# Side-chain changes in a minibinder against a PIN family toxin

The target was a putative bacterial toxin-antitoxin system toxin component of the PIN family.

Target sequence: MKVVIDTNVIISAALGSQTCSEVILIAIKNAQIIEPNIVSVELSRFCEKLERKQQSDDKIKKIKNFFAVFLSFCVLKNPKKILNLSTDKPDNLFLSLSLEENAVYVTGDKNALAFAKENKIKATSPVDFMKKNN

Starting binder sequence: SSSSDKLIEEVVLRFIVILKRRLKENGDPERLKELISFYKREAASEDVSEDQAEFAKKIIKILES

The two are predicted to dock like this:
């Protein structure tokens, strides 16, 4: 199976979410993880935010290491066509890639789940992913 | 908290087990050597805490097993 994982699911796992961590572990074992190149930019921006908030150096290094190891499992590619589904564009790259790859988009964002449903893109929440793939 | 930090570390160690298997199966000894070298430098660095050095040593142990 192919999956595209929302940046916020990756961040939540790195911050200690048990559900999001288990989603990623199942995906690493059983799926091809595909991500748009912007995912690495978004993860870097999150780390810069933590640095500006003067989060512990140890904590930031653990999170950076989590992201680096996660990214080593990913196929990084951009969608050939970007869907113009709404004026709020943060998810268009992830949704477009998910459609092109026939992948399941994993996100906790209810707006993104609704957009995926409206456009016949396979999508699921982290909780529902765990129910289907436990 | 320290329990959240231990969960993150356990998850990363599980990632490393899977990654080592893939690098061995794909016959990529250069990537495996580069990864071991990186964590050996982390473990020996004076710029990292004792906890970070200890964590890097756990990763090295998996990669070299």
């Amino acid at each position: 199976m192919k999956v595209v994982i929302d940046t916020n699911v990756i961040i939540s796992a790195a911050l200690g979410s048990q559900t999001c961590s288990e989603v990623i572990l199942i995906a690493i074992k059983n799926a091809q993880i595909i991500e748009p190149n912007i995912v690495s930019v978004e993860l870097s921006r999150f780390c810069e935010k933590l640095e500006r908030k003067q989060q512990s150096d140890d904590k930031i290094k653990k999170i950076k290491n989590f992201f680096a190891v996660f990214l080593s499992f990913c196929v990084l590619k951009n969608p050939k066509k970007i869907l113009n589904l709404s004026t709020d564009k943060p998810d268009n790259l992830f949704l477009s890639l998910s459609l092109e790859e026939n992948a399941v988009y994993v996100t906790g964002d209810k707006n993104a789940l609704a957009f995926a449903k409206e456009n016949k893109i396979k999508a699921t929440s982290p909780v529902d992913f765990m129910k289907k793939n436990n | 908290s320290s329990s959240s930090d231990k969960l993150i570390e356990e998850v990363v160690l599980r990632f490393i087990v899977i990654l080592k298997r893939r690098l061995k199966e794909n016959g990529d000894p250069e990537r495996l050597k580069e990864l071991i070298s990186f964590y050996k430098r982390e473990a020996a660095s004076e710029d990292v805490s004792e906890d970070q050095a200890e964590f890097a040593k756990k990763i090295i142990k998996i990669l070299e097993s």

All structures and binding effects here were predicted by computation, and none was measured experimentally.

## Mutant 1

Changing glutamate 9 to isoleucine and aspartate 51 to asparagine left predicted binding about the same. In binder helix 1, Ile9 still lay against target Lys62 but could not form glutamate's salt bridge. Asn51, in helix 3, only grazed target Asp58. The bridge seemed dispensable in this combination, and the starting design stayed in place.

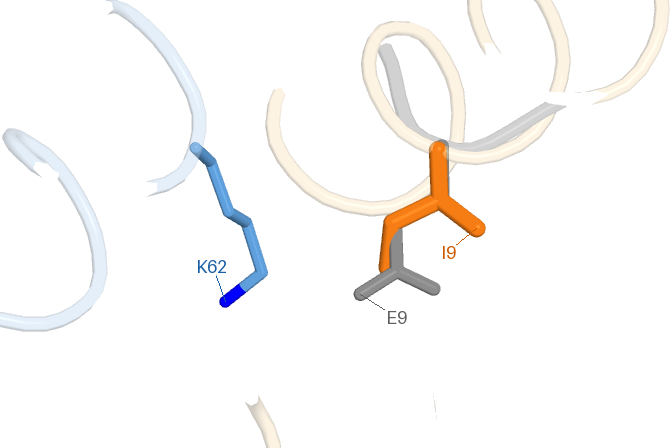
Glutamate 9 to isoleucine beside target Lys62, with the old side chain gray, the new one orange and the target blue. In every panel, a dashed line is a polar contact in that particular model; the text goes by what most predictions agree on, which may be fewer bonds.

## Mutant 2

In the model, isoleucine 59 to glutamate made the binder far less sticky toward the target. Binder Ile59, in helix 3, had only brushed target Asn65, and the mutant could not be placed with confidence. So faint a contact did not explain the loss; the charge may have disturbed the binder's own packing. The change was dropped.

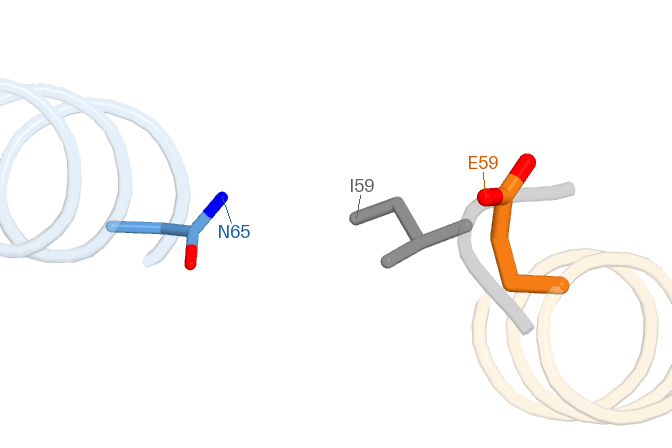
Isoleucine 59 to glutamate, laid onto the earlier design's pose, with target Asn65.

## Mutant 3

The isoleucine 18 to phenylalanine mutant was a weaker predicted binder than the best design so far. Both side chains reached from helix 1 to target Ile28, Lys29 and Phe73. The ring found no new partner and perhaps fitted the same space less comfortably. Isoleucine stayed.

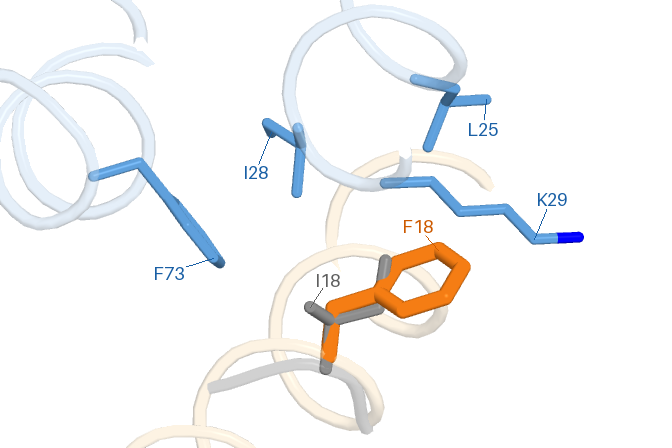
Isoleucine 18 to phenylalanine among target Leu25, Ile28, Lys29 and Phe73.

## Mutant 4

With arginine 14 to leucine and arginine 22 to lysine, both in helix 1, predicted binding decreased. Leu14 kept the contact with target Leu25 and removed a positive charge near target Lys29. Lys22, like arginine, hydrogen-bonded to the backbone of target Ile28 and rested on Phe73. These contacts offered no clear reason for the decline, and both arginines stayed.

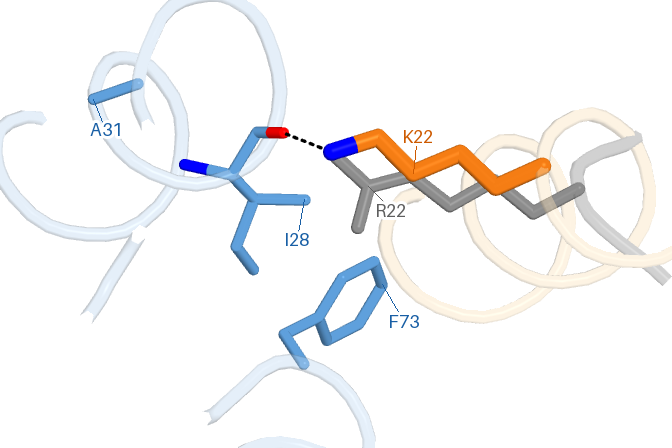
Arginine 22 to lysine with target Ile28, Ala31 and Phe73.

## Mutant 5

Modeling suggested that, with tyrosine 39 to threonine, the binder lost much of its affinity. Tyr39, in binder helix 2, had both leaned on target Asn65 and hydrogen-bonded to it. The mutant had no reliable bound arrangement and was discarded. Threonine also carries a hydroxyl, but was probably too short to reach.

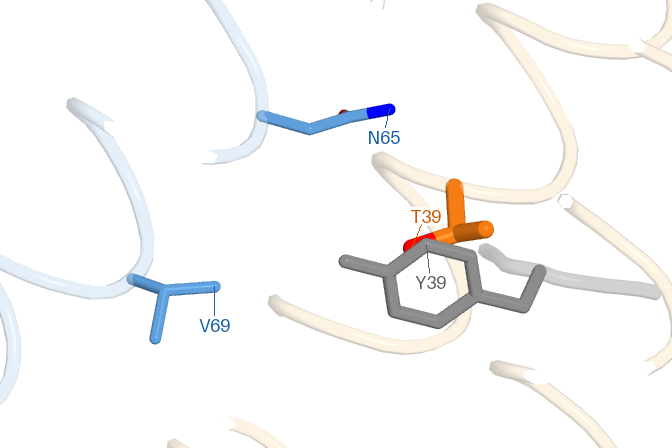
Tyrosine 39 to threonine near target Asn65 and Val69.

## Mutant 6

Predicted binding was severely impaired by tyrosine 39 to leucine. Again, no convincing complex emerged. Leucine offered hydrophobic bulk but neither a ring nor a polar tip for target Asn65, which suggested that bulk alone was insufficient. Tyrosine stayed.

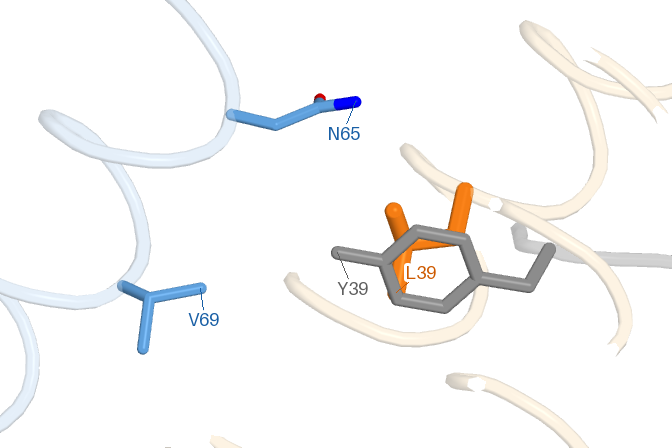
Tyrosine 39 to leucine near target Asn65 and Val69.

## Mutant 7

Phenylalanine 15 to alanine with tyrosine 39 to methionine made the modeled binder less sticky. Phe15, in binder helix 1, had occupied a hydrophobic patch formed by target Ile24, Leu25, Ile28, Phe66, Val69, Phe70 and Phe73. Alanine merely skimmed it, and Met39 made no lasting target contact. Why this pair cost less than either single change at position 39 was unclear. It was not kept.

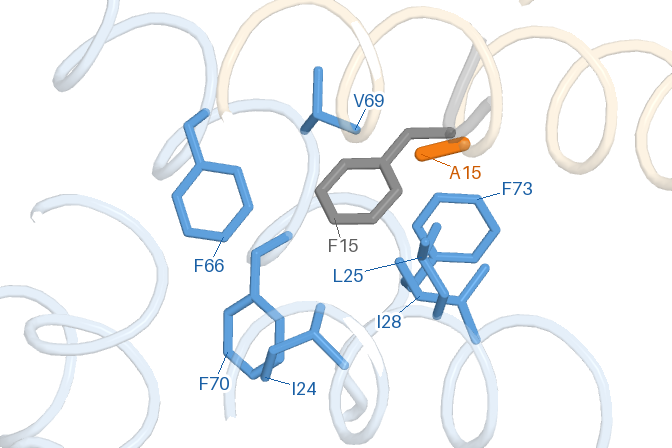
Phenylalanine 15 to alanine with target Ile24, Leu25, Ile28, Phe66, Val69, Phe70 and Phe73.

## Mutant 8

The phenylalanine 15 to methionine mutant was predicted to be a much stronger binder. Met15 retained target Ile28, Phe66, Val69 and Phe70 while giving up Ile24, Leu25 and Phe73. Since it touched less of the patch, the gain plausibly came from fit: a flexible, unbranched chain can settle where a rigid ring is cramped. This became the best design so far.

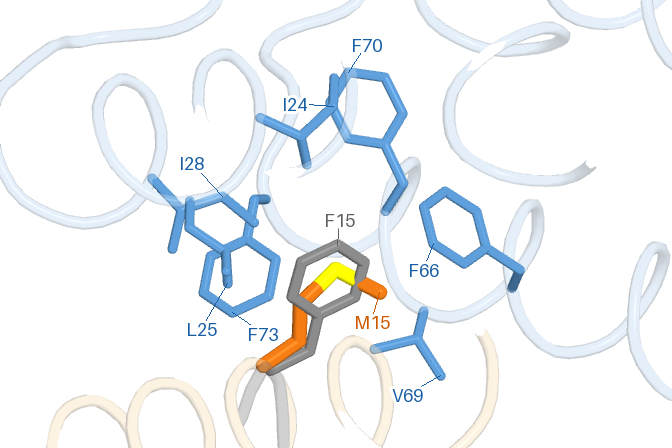
Phenylalanine 15 to methionine with target Ile24, Leu25, Ile28, Phe66, Val69, Phe70 and Phe73.

## Mutant 9

For aspartate 5 to alanine with arginine 31 to glutamate, the computed effect was a decrease in binding. Ala5, early in helix 1, lost the salt bridge to target Lys59. Glu31, in helix 2, lost arginine's glancing contact with target Ser72, and binder Gln52 no longer lay against target Asp58. Either change could have been responsible, and neither was kept.

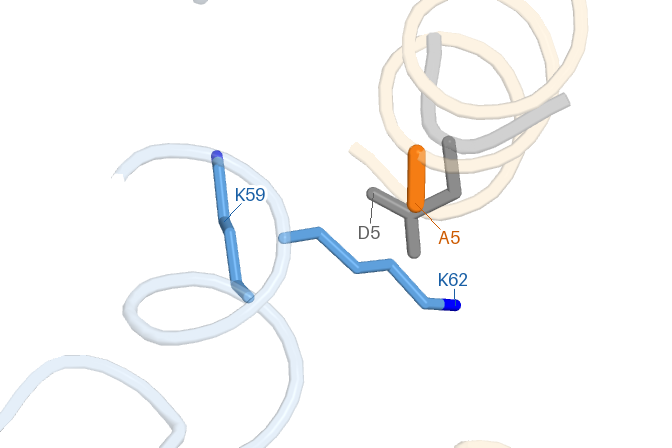
Aspartate 5 to alanine near target Lys59 and Lys62.

## Mutant 10

With valine 11 to phenylalanine and arginine 14 to glutamine, the binder was predicted to lose a great deal of affinity. Phe11, in helix 1, kept target Leu25 but traded Phe66 for Ser21. Gln14 also kept Leu25 but lacked the salt bridge that Arg14 made to target Glu22 in the best design so far. An oversized ring, the missing charge or both may have mattered. The pair was rejected.

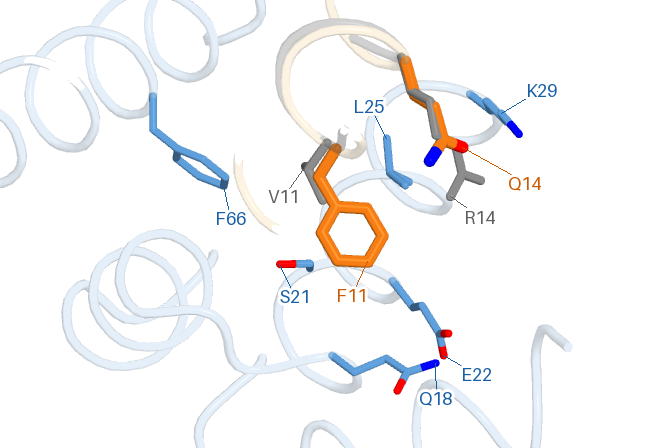
Valine 11 to phenylalanine and arginine 14 to glutamine with target Gln18, Ser21, Glu22, Leu25, Lys29 and Phe66.

## Mutant 11

Binding was essentially unchanged in the prediction for aspartate 5 to glutamate. The longer acid moved its salt bridge from target Lys59 to Lys62, suggesting that either lysine could serve. Aspartate remained.

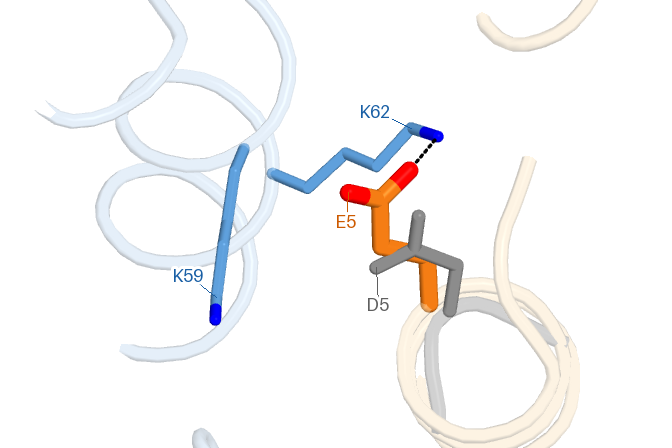
Aspartate 5 to glutamate with target Lys59 and Lys62.

## Mutant 12

Glutamate 9 to methionine with methionine 15 to isoleucine left the modeled binder far less sticky. Met9 touched target Lys62 without a salt bridge. Ile15 kept target Ile28, Phe66 and Val69 but exchanged Phe70 for Phe73. Because mutant 1 had tolerated losing that bridge, the shorter, branched isoleucine was the likelier cause, although it was not tested alone. Neither change was kept.

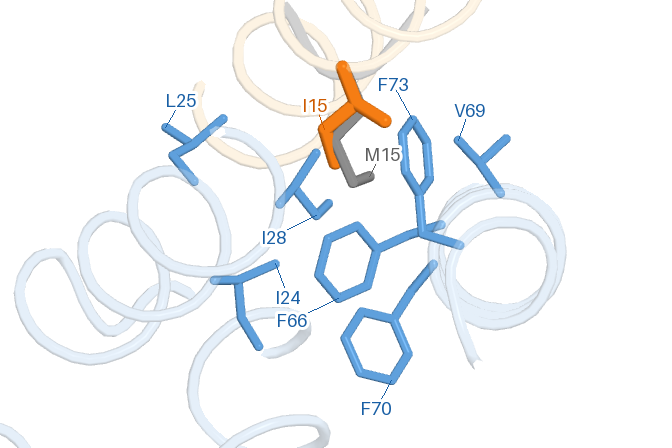
Methionine 15 to isoleucine with target Ile28, Phe66, Val69, Phe70 and Phe73.

## Mutant 13

The mutant with leucine 7 to alanine and valine 12 to threonine, both in helix 1, was predicted to bind about as well as the best design so far. Leu7 had covered target Gly16 and Gln18, and Val12 target Phe66; their replacements made only faint contacts. Binder Asp5 also lost its salt bridge. Binder Ile8 left target Leu15 for Ile63 and Phe66, which may have compensated. The pair was not adopted.

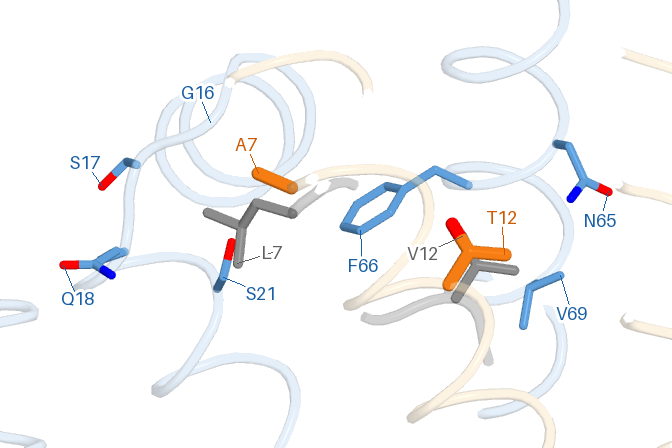
Leucine 7 to alanine and valine 12 to threonine with target Gly16, Gln18, Asn65 and Phe66.

## Mutant 14

Predicted binding fell with aspartate 5 to serine and leucine 7 to tryptophan. Ser5 replaced the salt bridge to target Lys59 with a hydrogen bond to Lys62. Trp7 kept target Gly16 and Gln18 and added packing and a hydrogen bond at Ser21. The extra contact evidently did not offset the lost charge or the ring's bulk, and both changes were dropped.

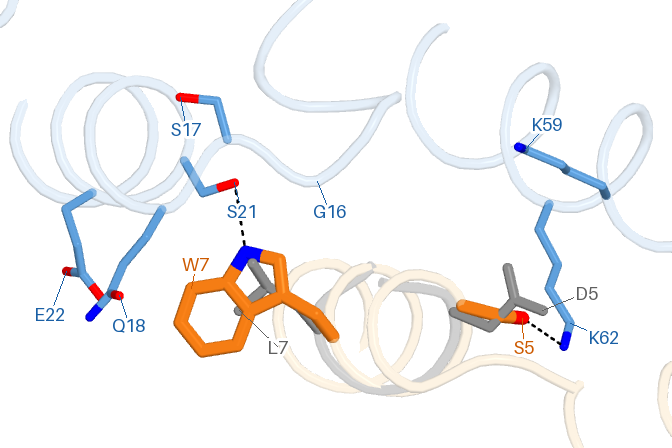
Leucine 7 to tryptophan and aspartate 5 to serine with target Gly16, Gln18, Ser21, Lys59 and Lys62.

## Mutant 15

Modeling suggested that glutamine 52 to asparagine with alanine 56 to phenylalanine, both in helix 3, raised affinity. Gln52 had rested against target Asp58 and Lys61, whereas Asn52 hydrogen-bonded to the Asp58 backbone and to Lys62. Phe56 lay against target Lys61, where alanine had made no steady contact; a lysine's hydrocarbon stem can suit an aromatic ring. Their separate contributions were unknown, and both were carried forward in the new best design so far.

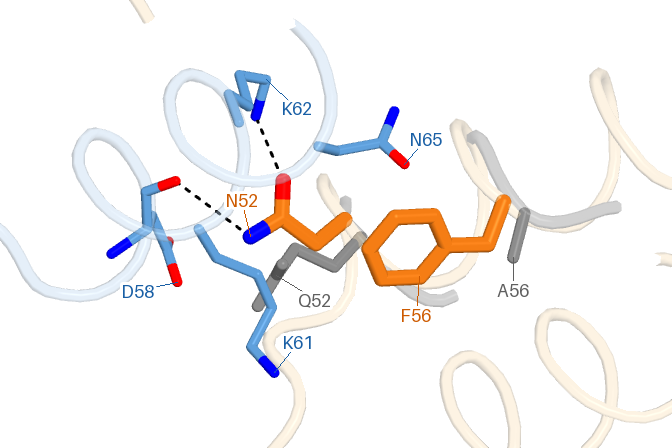
Glutamine 52 to asparagine and alanine 56 to phenylalanine with target Asp58, Lys61, Lys62 and Asn65.

## Mutant 16

Glutamate 9 to tryptophan with tyrosine 39 to histidine greatly impaired predicted binding. Trp9 touched target Lys62 but lost the salt bridge. His39 preserved the hydrogen bond to target Asn65 without tyrosine's packing, and binder Asp5, Leu7 and Ile8 each lost a contact. The result fitted a need for tyrosine's size as well as its polarity, though tryptophan could also have been disruptive. The pair was discarded.

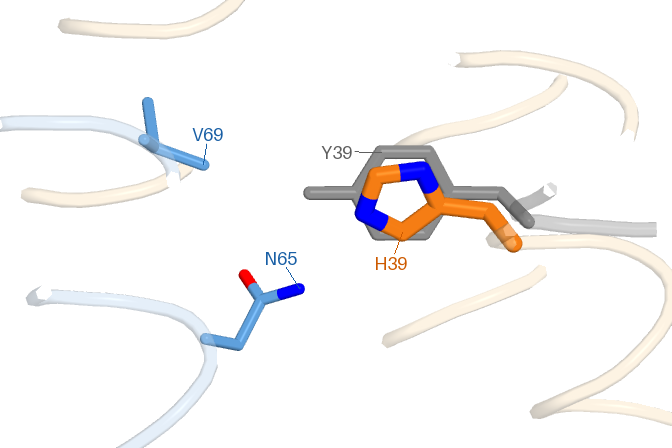
Tyrosine 39 to histidine near target Asn65 and Val69.

## Mutant 17

In the model, isoleucine 8 to leucine with isoleucine 16 to methionine made the binder no more or less sticky. Leu8 shifted from target Ala14 and Leu15 to Lys62, Ile63 and Phe66, while Met16, further along helix 1, kept target Val69. Binder Asn52 lost its hydrogen bond to target Lys62. Gains and losses apparently balanced, and neither change was adopted.

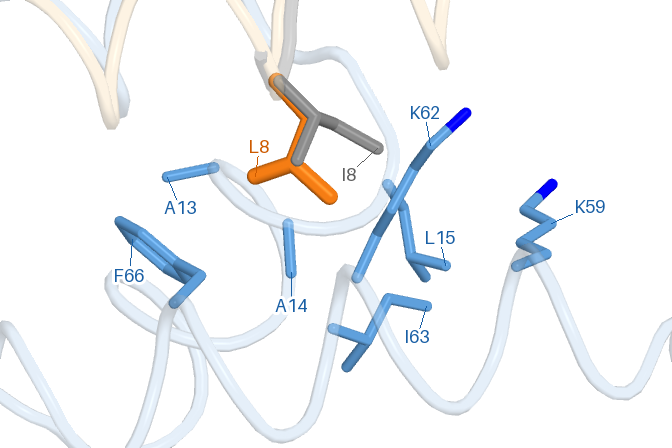
Isoleucine 8 to leucine with target Ala14, Leu15, Lys62, Ile63 and Phe66.

## Mutant 18

The mutant with leucine 7 to lysine and isoleucine 8 to leucine was predicted to be a roughly equivalent binder. Lys7 only brushed target Gly16 and Gln18. Leu8 again reached target Lys62, Ile63 and Phe66, this time keeping Ala14. As in mutant 13, close packing at position 7 seemed optional. The best design so far stood.

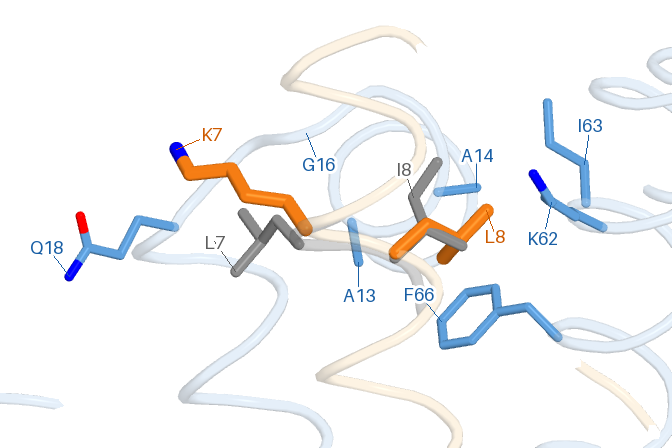
Isoleucine 8 to leucine and leucine 7 to lysine with target Ala14, Gly16, Gln18, Lys62, Ile63 and Phe66.

## Mutant 19

For aspartate 5 to glutamate with aspartate 51 to serine, there was little change in computed binding. Glu5 again moved its salt bridge from target Lys59 to Lys62. Ser51 hydrogen-bonded to that same lysine, replacing the bridge Asp51 made in the best design so far. The lysine appeared to accept several arrangements of partners, and neither change was kept.

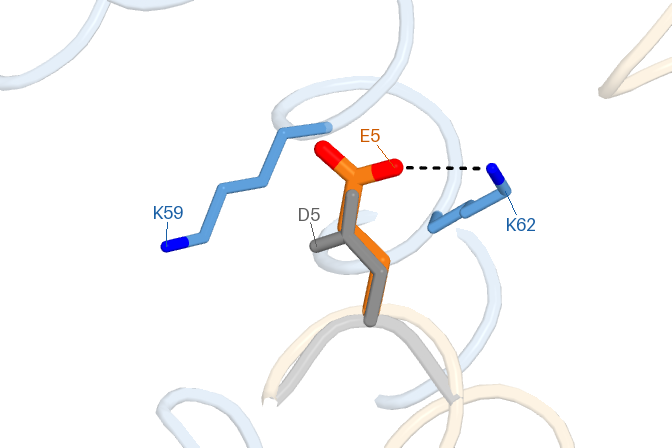
Aspartate 5 to glutamate with target Lys59 and Lys62.

## The final design and what the target favored

The best design overall was mutant 15, carrying phenylalanine 15 to methionine, glutamine 52 to asparagine and alanine 56 to phenylalanine. It was predicted to bind far better than the starting design, with a confidently modeled interface.

Final binder sequence: SSSSDKLIEEVVLRMIVILKRRLKENGDPERLKELISFYKREAASEDVSEDNAEFFKKIIKILES

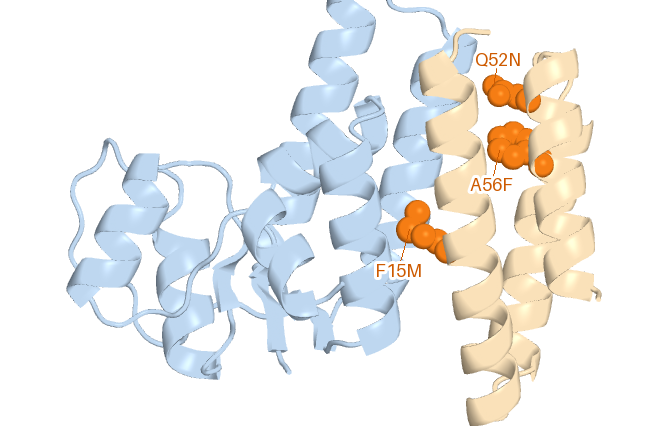
The whole final complex, with the target pale blue, the binder pale orange and side chains that differ from the start as orange spheres.

The predictions favored a hydrophobic face on binder helix 1, centered on a flexible Met15 against target Ile28, Phe66, Val69 and Phe70. Modest aliphatic side chains at positions 11 and 18 flanked it. Arg14 paired with target Glu22, and Arg22 bonded to the backbone of target Ile28. From helix 2, Tyr39 supplied both packing and a hydrogen bond to target Asn65, and every mutant replacing it fared worse.

Around the target's lysines, the models favored an acid at binder position 5 for Lys59 or Lys62, and the combination of polar Asn52 at target Asp58 and Lys62 with aromatic Phe56 on Lys61. Binder positions 7, 8, 12, 16 and 51 tolerated some variation.

The predictions argued against glutamate at binder position 59, phenylalanine at 15 or 18, and threonine or leucine at 39. Less certainly, because they came in pairs, they disfavored alanine or isoleucine at 15, large rings at 7, 9 or 11, and loss of the arginine at 14.